How can one small protein cover greasy patches while also satisfying the charged side chains and exposed backbone between them? That is the problem posed by this site on the rhodanese domain of tRNA 2-selenouridine synthase from Hydrogenovibrio crunogenus. A 64-residue minibinder meets it with two helices and a connecting loop.

Target sequence: VLKNIPLIDVRAPVEFAQGAFEMAHNLPLMNDEERQTVGICYKQKGHDEAVKLGHRLVNDKVRLPRVSGWQSFMEKYPEAMLYCFRGGMRSKIAQQWLADNGCEIVRLKGGYKAFRRYLIDHLE

Starting binder: HSEAALQALKAKLRELIRQMDEIFEKHAGGDLVGTEGLTEAELETTRQFIEATNEFIRDYILPQ

Folding the sequences together gives this model.
Amino acid sequence: VLKNIPLIDVRAPVEFAQGAFEMAHNLPLMNDEERQTVGICYKQKGHDEAVKLGHRLVNDKVRLPRVSGWQSFMEKYPEAMLYCFRGGMRSKIAQQWLADNGCEIVRLKGGYKAFRRYLIDHLE
Amino acid sequence: HSEAALQALKAKLRELIRQMDEIFEKHAGGDLVGTEGLTEAELETTRQFIEATNEFIRDYILPQ
Repeated sequence: VLKNIPLIDVRAPVEFAQGAFEMAHNLPLMNDEERQTVGICYKQKGHDEAVKLGHRLVNDKVRLPRVSGWQSFMEKYPEAMLYCFRGGMRSKIAQQWLADNGCEIVRLKGGYKAFRRYLIDHLE
Repeated sequence: HSEAALQALKAKLRELIRQMDEIFEKHAGGDLVGTEGLTEAELETTRQFIEATNEFIRDYILPQ
């Protein structure tokens, strides 16, 4: 069930290192430097500008090896799901990039909220 | 493992969930940049939640 499904955790390496669920495997959408740059932009110019910058930094050249890595993981674990802890924007972007390359994958929708729901069901 | 240990972990998880809900509400919209803007205490709470969740699943859910 949820706890036995491998997760592609698309968070930056520094975020993964701060804490990760045991079934999560870090294959980042953005590296630490890219995330930091986008984070500064988010603080200075807001959400929409940060999203635009993220797409510019992770351009076609940068994106291809990352998509390839996700595809290789999916070959090993066909049941894998995309995941990012707080919401899903980064996992949604990753899903779209895989779809653009002919690969379908599901996301753990809501990230933390999925685990919260699961835990509440098991704590009663 | 023991029944007392399980009940203690459940209580810890219930409290951590309450705290995580507060963090999530305070920082709504921060998905793209992750932990940006979280205090050290909020980061520690998040870490503890993840660790307790891992313990619960590993020690009490998966063996079943």

All structures and outcomes here are computed predictions, not measurements. Each mutant is made from, and compared with, the working design, meaning the best binder so far. Residues belong to the binder unless identified as the target's.

## Mutant 1: positions 30 and 50

Q: What do G30->Q in the loop and I50->N in helix 2 do to the starting design?

A: They are expected to hurt, so neither is kept. I50 lies against target G19, A20, F21 and F85, whereas N50 loses both aromatic partners. Q30 gains target Y42. A polar amide probably suits the two rings less well than isoleucine does, though the pairing prevents firm blame.

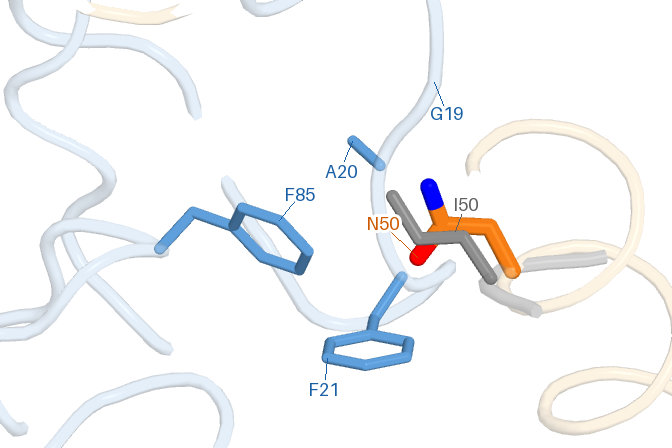
I50->N beside target G19, A20, F21 and F85, with the old side chain gray, the new one orange and target residues blue. Each close-up shows one of several predicted models, with close polar atoms joined by dashes; the text goes by what most predictions agree on, which may be fewer bonds.

## Mutant 2: positions 49 and 58

Q: How does helix 2 respond to F49->D and R58->E?

A: Predicted affinity decreases sharply, and the starting design stays. F49 nestles among target F21, Y112 and L119, while R58 forms a salt bridge with target E22. The mutant cannot be placed reliably, so its contacts are unknown. Plausibly, one acid faces a hydrophobic patch and the other a like charge.

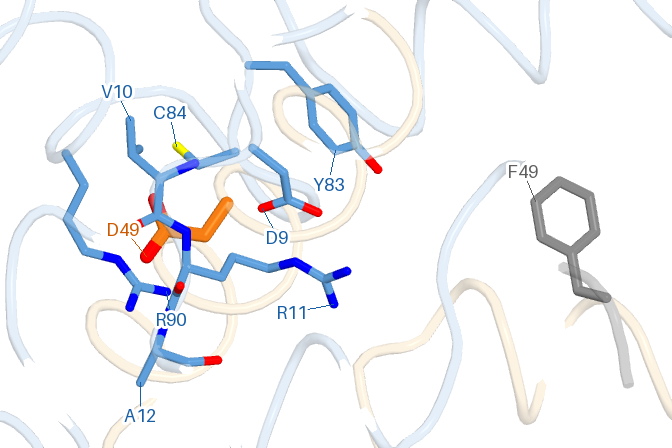
F49->D overlaid on the earlier design's pose, with target D9, V10, R11, A12, Y83, C84 and R90.

## Mutant 3: positions 32, 36 and 54

Q: What follows from L32->I and E36->V in the loop, with N54->D in helix 2?

A: The mutant ranks about level and is not adopted. I32 keeps target M89 but loses target V38, A50 and V51. V36 gives up salt bridges to target R35 and K43. D54 still hydrogen-bonds to the backbone of target E22, but brings a like charge near it. The contacts do not explain why these losses cost so little.

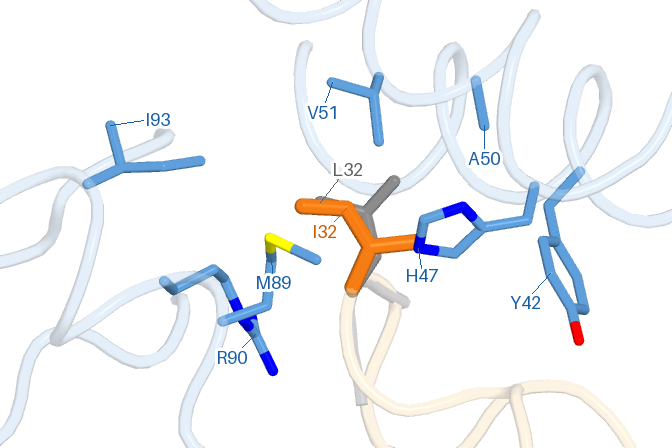
L32->I with target Y42, A50, V51, M89 and R90.

## Mutant 4: positions 17, 28 and 49

Q: Where does a mutant with I17->M in helix 1, A28->E in the loop and F49->V in helix 2 rank?

A: It ranks lower and is dropped. V49 retains target Y112 but no longer reaches target F21 or L119. M17 trades target L119 for I120, and E28 only grazes the target. Thinner packing around target L119 is a likely cause.

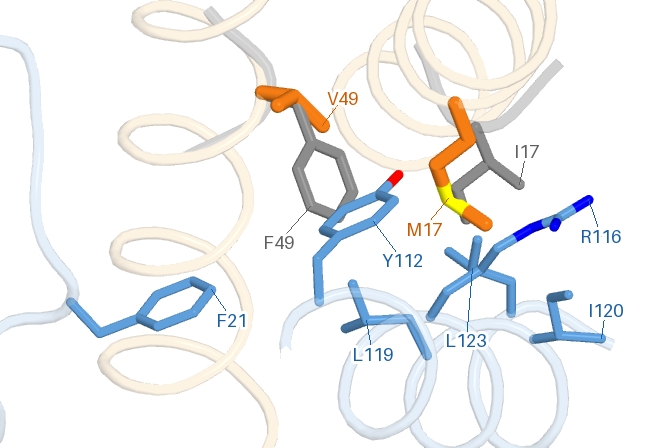
I17->M and F49->V with target F21, Y112, R116, L119 and I120.

## Mutant 5: positions 21 and 49

Q: What is expected of D21->A in helix 1 with F49->Y in helix 2?

A: The pair is expected to reduce affinity and is set aside. Y49 keeps the partners phenylalanine had. A21, however, loses a hydrogen bond to target Y112 and a salt bridge to target R116. The missing carboxylate is the clearer suspect, although the added hydroxyl could also carry a cost.

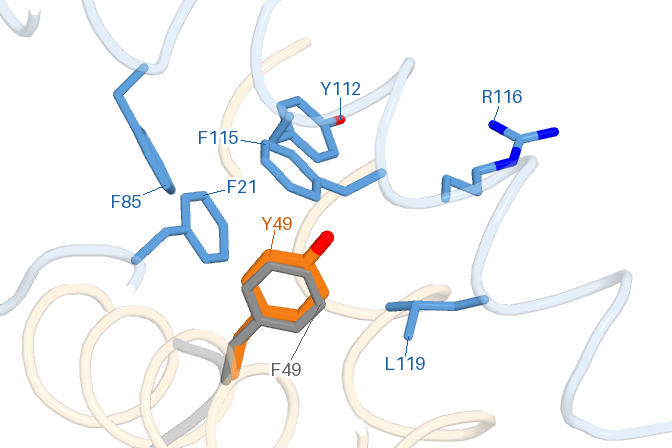
F49->Y with target F21, F85, Y112 and L119.

## Mutant 6: positions 36 and 58

Q: Do E36->D in the loop and R58->W in helix 2 alter the prediction?

A: Predicted affinity holds about steady, and the starting design remains. The shorter D36 still pairs with target R35 but loses target K43. W58 replaces the salt bridge to target E22 with packing against target K3, E22 and M23, which may offset the lost charge pairs.

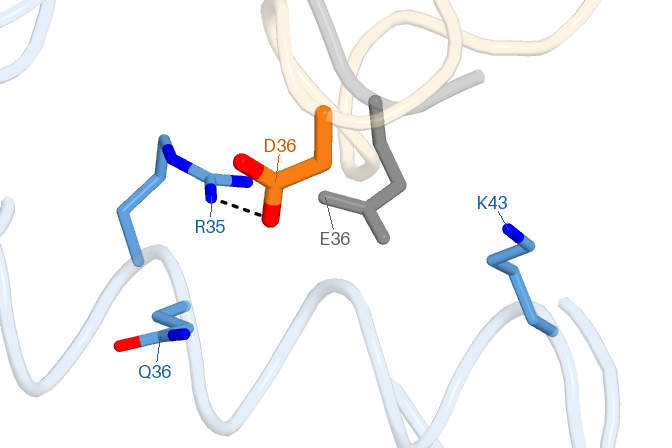
E36->D with target R35, Q36 and K43.

## Mutant 7: positions 24 and 36

Q: How does F24->L in helix 1 fare alongside E36->F in the loop?

A: This mutant scores above the start and becomes the working design. L24 keeps target F85, R86 and Y112. F36 exchanges salt bridges for a berth against target R35, G39, I40 and K43. Arginine and lysine have hydrocarbon stems, and glycine leaves room for a ring, so this packing may explain the gain, though neither change is tested alone.

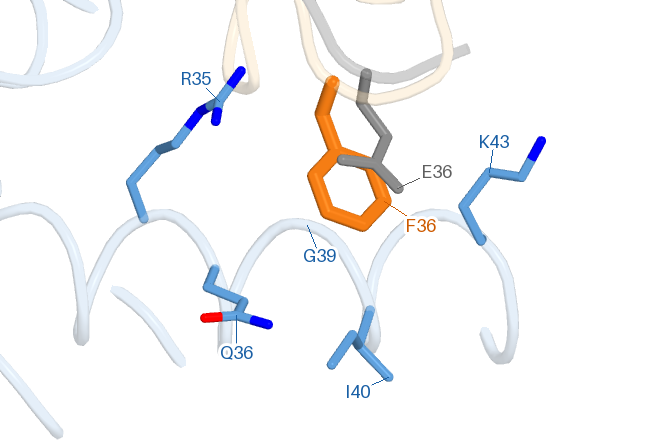
E36->F with target R35, G39, I40 and K43.

## Mutant 8: positions 32 and 36

Q: What happens when the loop takes two amides, L32->Q and F36->N?

A: Predicted affinity decreases, so L32 and F36 stay. Leucine sits in a pocket of target V38, A50, V51 and M89, whereas Q32 rests only on target G88. N36 merely brushes target R35. D31 also loses hydrogen bonds, suggesting that the hydrophobic side chains help seat the rest of the loop.

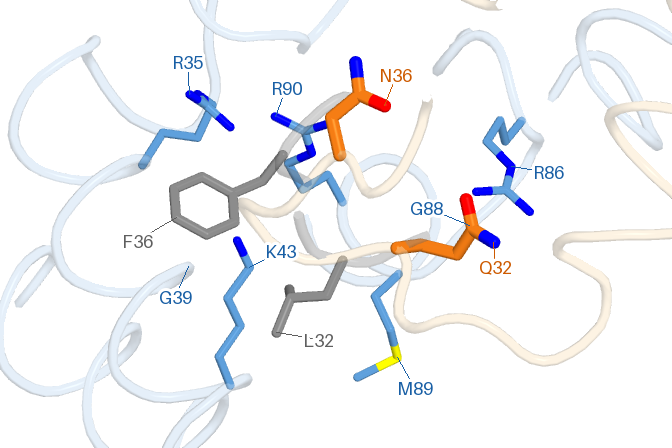
L32->Q and F36->N with target R35, G39, K43, G88 and M89.

## Mutant 9: positions 20 and 36

Q: What is the effect of M20->F in helix 1 and F36->L in the loop?

A: The mutant scores far below the working design and is discarded. L36 hardly reaches target R35, G39 and K43, which the ring covered, so hydrophobicity alone may be insufficient there. F20 keeps methionine's partners, target F85 and Y112, but its rigid bulk could contribute to the drop.

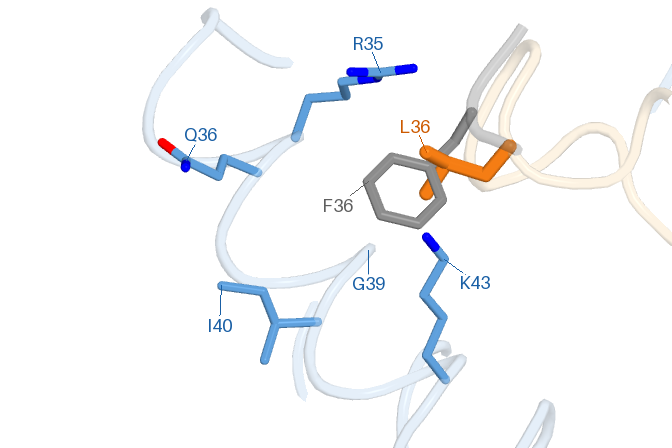
F36->L with target R35, G39, I40 and K43.

## Mutant 10: positions 33 and 47

Q: What about V33->T in the loop with R47->D in helix 2?

A: These changes are expected to hurt greatly and are not kept. V33 contacts target V38, G39 and Y42, and its backbone hydrogen-bonds to target R35. Threonine, similar in size but polar, only skims target Y42. Position 47 has little contact before or after, which points toward position 33, although the charge reversal may also matter.

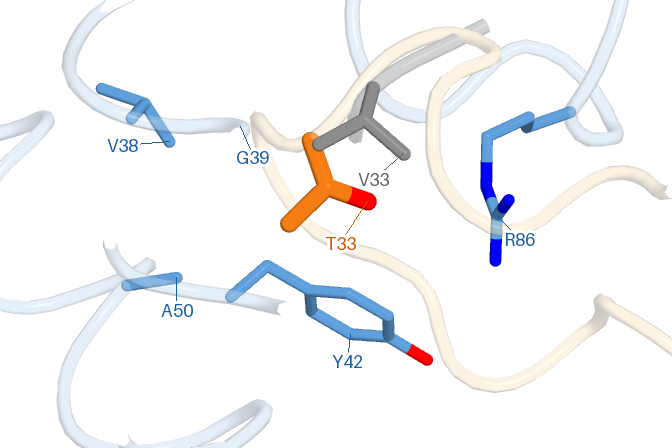
V33->T with target V38, G39 and Y42.

## Mutant 11: positions 32, 35 and 50

Q: How do L32->F and T35->D in the loop combine with I50->F in helix 2?

A: The ranking is essentially unchanged, and the working design stands. F32 keeps leucine's pocket and adds packing with target M30, G54, R90 and I93. D35 forms a salt bridge with target R35 but sits near the like charge of target E15. F50 keeps isoleucine's partners, while T46 loses target F85. Gains and costs may cancel.

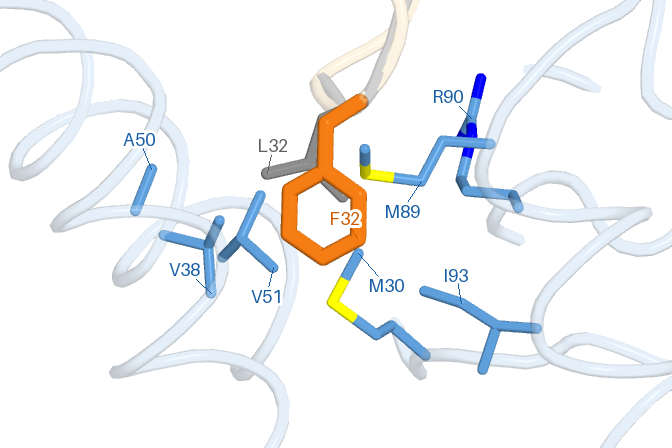
L32->F with target M30, V38, A50, V51, M89, R90 and I93.

## Mutant 12: positions 31 and 62

Q: What comes of D31->Y in the loop and L62->M near the C terminus?

A: They are expected to reduce affinity, and neither carries forward. D31 hydrogen-bonds to the backbone of target M89 and, through its own backbone, to target R90. Y31 keeps only a contact with target R86. Since M62 touches target K3 as leucine did, the lost bonds are the likelier cause.

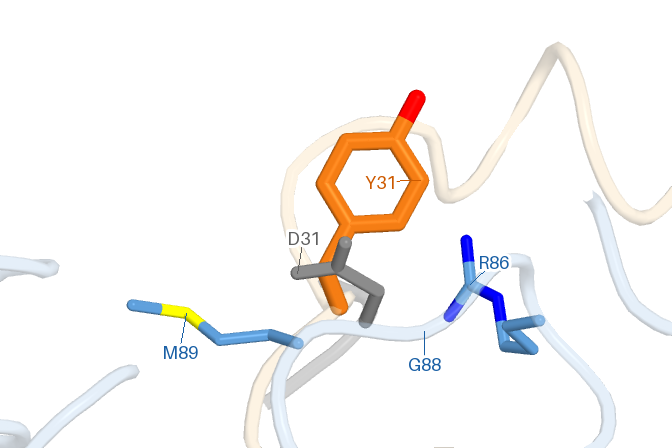
D31->Y with target R86, G88 and M89.

## Mutant 13: positions 32 and 48

Q: How does L32->F perform when paired with Q48->E in helix 2?

A: Predicted affinity increases, and both changes enter the working design. The ring again extends beyond leucine's reach to target M30 and I93, among others. Position 48 makes no lasting target contact in either form. A better-filled pocket is the natural inference, but the level result of mutant 11 suggests that the accompanying changes matter.

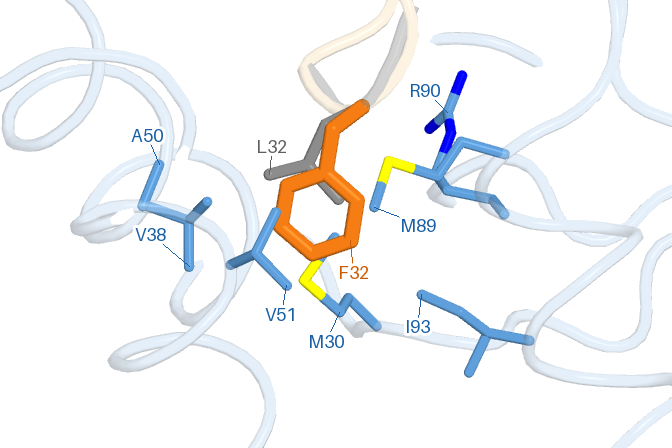
L32->F amid target M30, V38, A50, V51, M89, R90 and I93.

## Mutant 14: positions 14 and 56

Q: Where do R14->E in helix 1 and F56->Y in helix 2 leave the binder?

A: It ranks lower, so both are dropped. E14 loses arginine's hydrogen bond to the backbone of target L123. Y56 retains target L119, H122 and L123 and adds a hydrogen bond to the backbone of target H122. Glutamate's inability to donate to a carbonyl may outweigh that addition, but the effects are not separated.

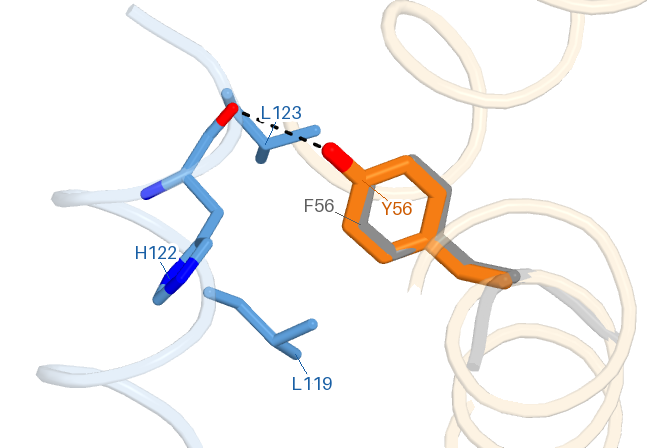
F56->Y with target L119, H122 and L123.

## Mutant 15: positions 25, 35 and 56

Q: What is predicted for E25->A in helix 1, T35->N in the loop and F56->L in helix 2?

A: The trio is expected to enhance affinity and joins the working design. N35 preserves threonine's contacts with target E15 and adds hydrogen bonds to target Q18 and R35. Position 25 has no stable target contact either way, and L56 largely withdraws from target L119, H122 and L123. The neutral amide, able to donate and accept hydrogen bonds, is a plausible but unproven source of the gain.

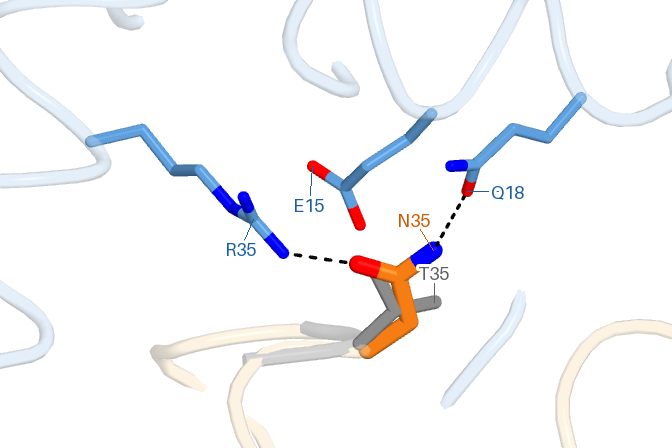
T35->N with target E15, Q18 and R35.

## Mutant 16: positions 20 and 31

Q: How do M20->I in helix 1 and D31->V in the loop compare with the working design?

A: The mutant scores below it and is left behind. I20 still meets target F85 and Y112. V31 touches target R86 but loses aspartate's hydrogen bonds to the backbone of target G87, G88 and M89. As mutant 12 also suggests, this stretch of backbone seems to prefer a compact hydrogen-bond acceptor.

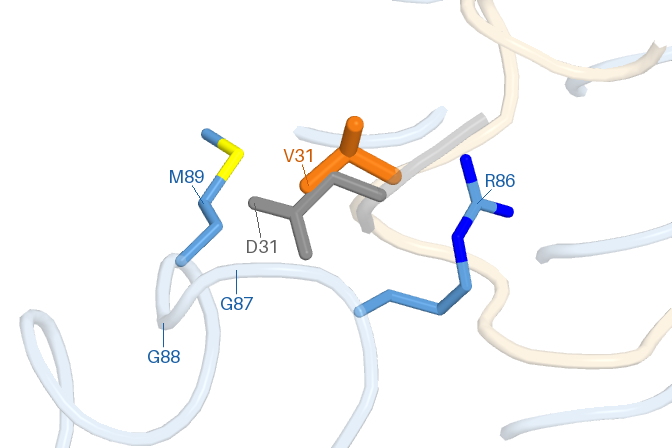
D31->V with target R86, G87, G88 and M89.

## Mutant 17: positions 24, 50 and 54

Q: What results from L24->I in helix 1 with I50->V and N54->K in helix 2?

A: The mutant ranks far lower, and the working design is retained. I24 loses target R86, the shorter V50 loses target F85, and K54 forfeits hydrogen bonds to the backbone of target A20 and E22. F49 also loses target F21. Several losses probably add up, with no single change isolated.

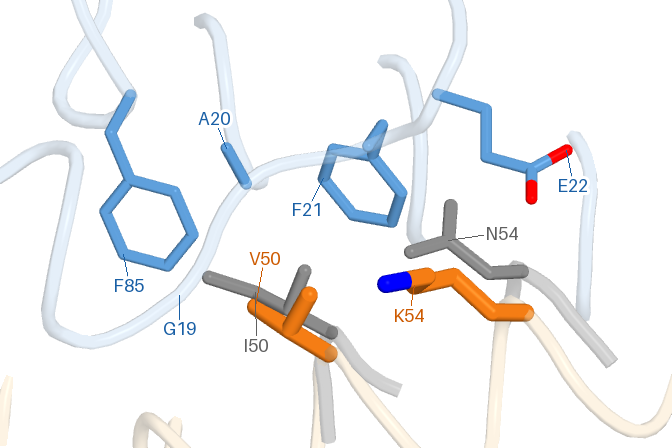
I50->V and N54->K with target G19, A20, F21, E22 and F85.

## What this target wants

The best design is mutant 15, which ranks far higher than the start and has a confidently predicted interface. It carries F24->L, E25->A, L32->F, T35->N, E36->F, Q48->E and F56->L.

Final binder: HSEAALQALKAKLRELIRQMDEILAKHAGGDFVGNFGLTEAELETTREFIEATNELIRDYILPQ

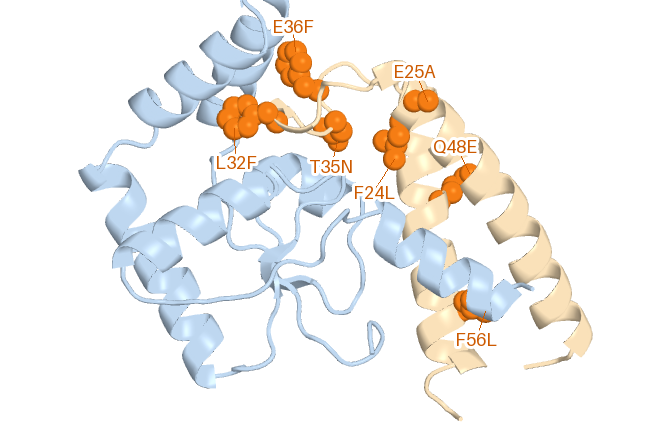
The final complex, with the target pale blue, the binder pale orange and side chains that differ from the start as orange spheres.

Because the changes come in groups, preferences at single positions are inferences. In the loop, the predictions favor aromatic rings at 32, filling the pocket around target V38 and M89, and at 36, lying across target G39 and I40. They also favor nonpolar valine at 33, aspartate at 31 to engage the backbone of target G87 to M89, and a neutral amide at 35 between target E15 and R35.

On the helices, they favor hydrophobic I17, M20, L24, F49 and I50 over the surface formed by target F21, F85, Y112 and L119. Polar partners border that patch: D21 for target Y112 and R116, and R14 and N54 for exposed target backbone. Position 56 does not appear to need a ring, and 58 tolerates tryptophan.

The predictions disfavor mutants that shrink 49 or 50 or make them polar, put polar side chains at 32 or 33, give up the ring at 36, or remove the hydrogen-bonding groups at 14, 21, 31 and 54.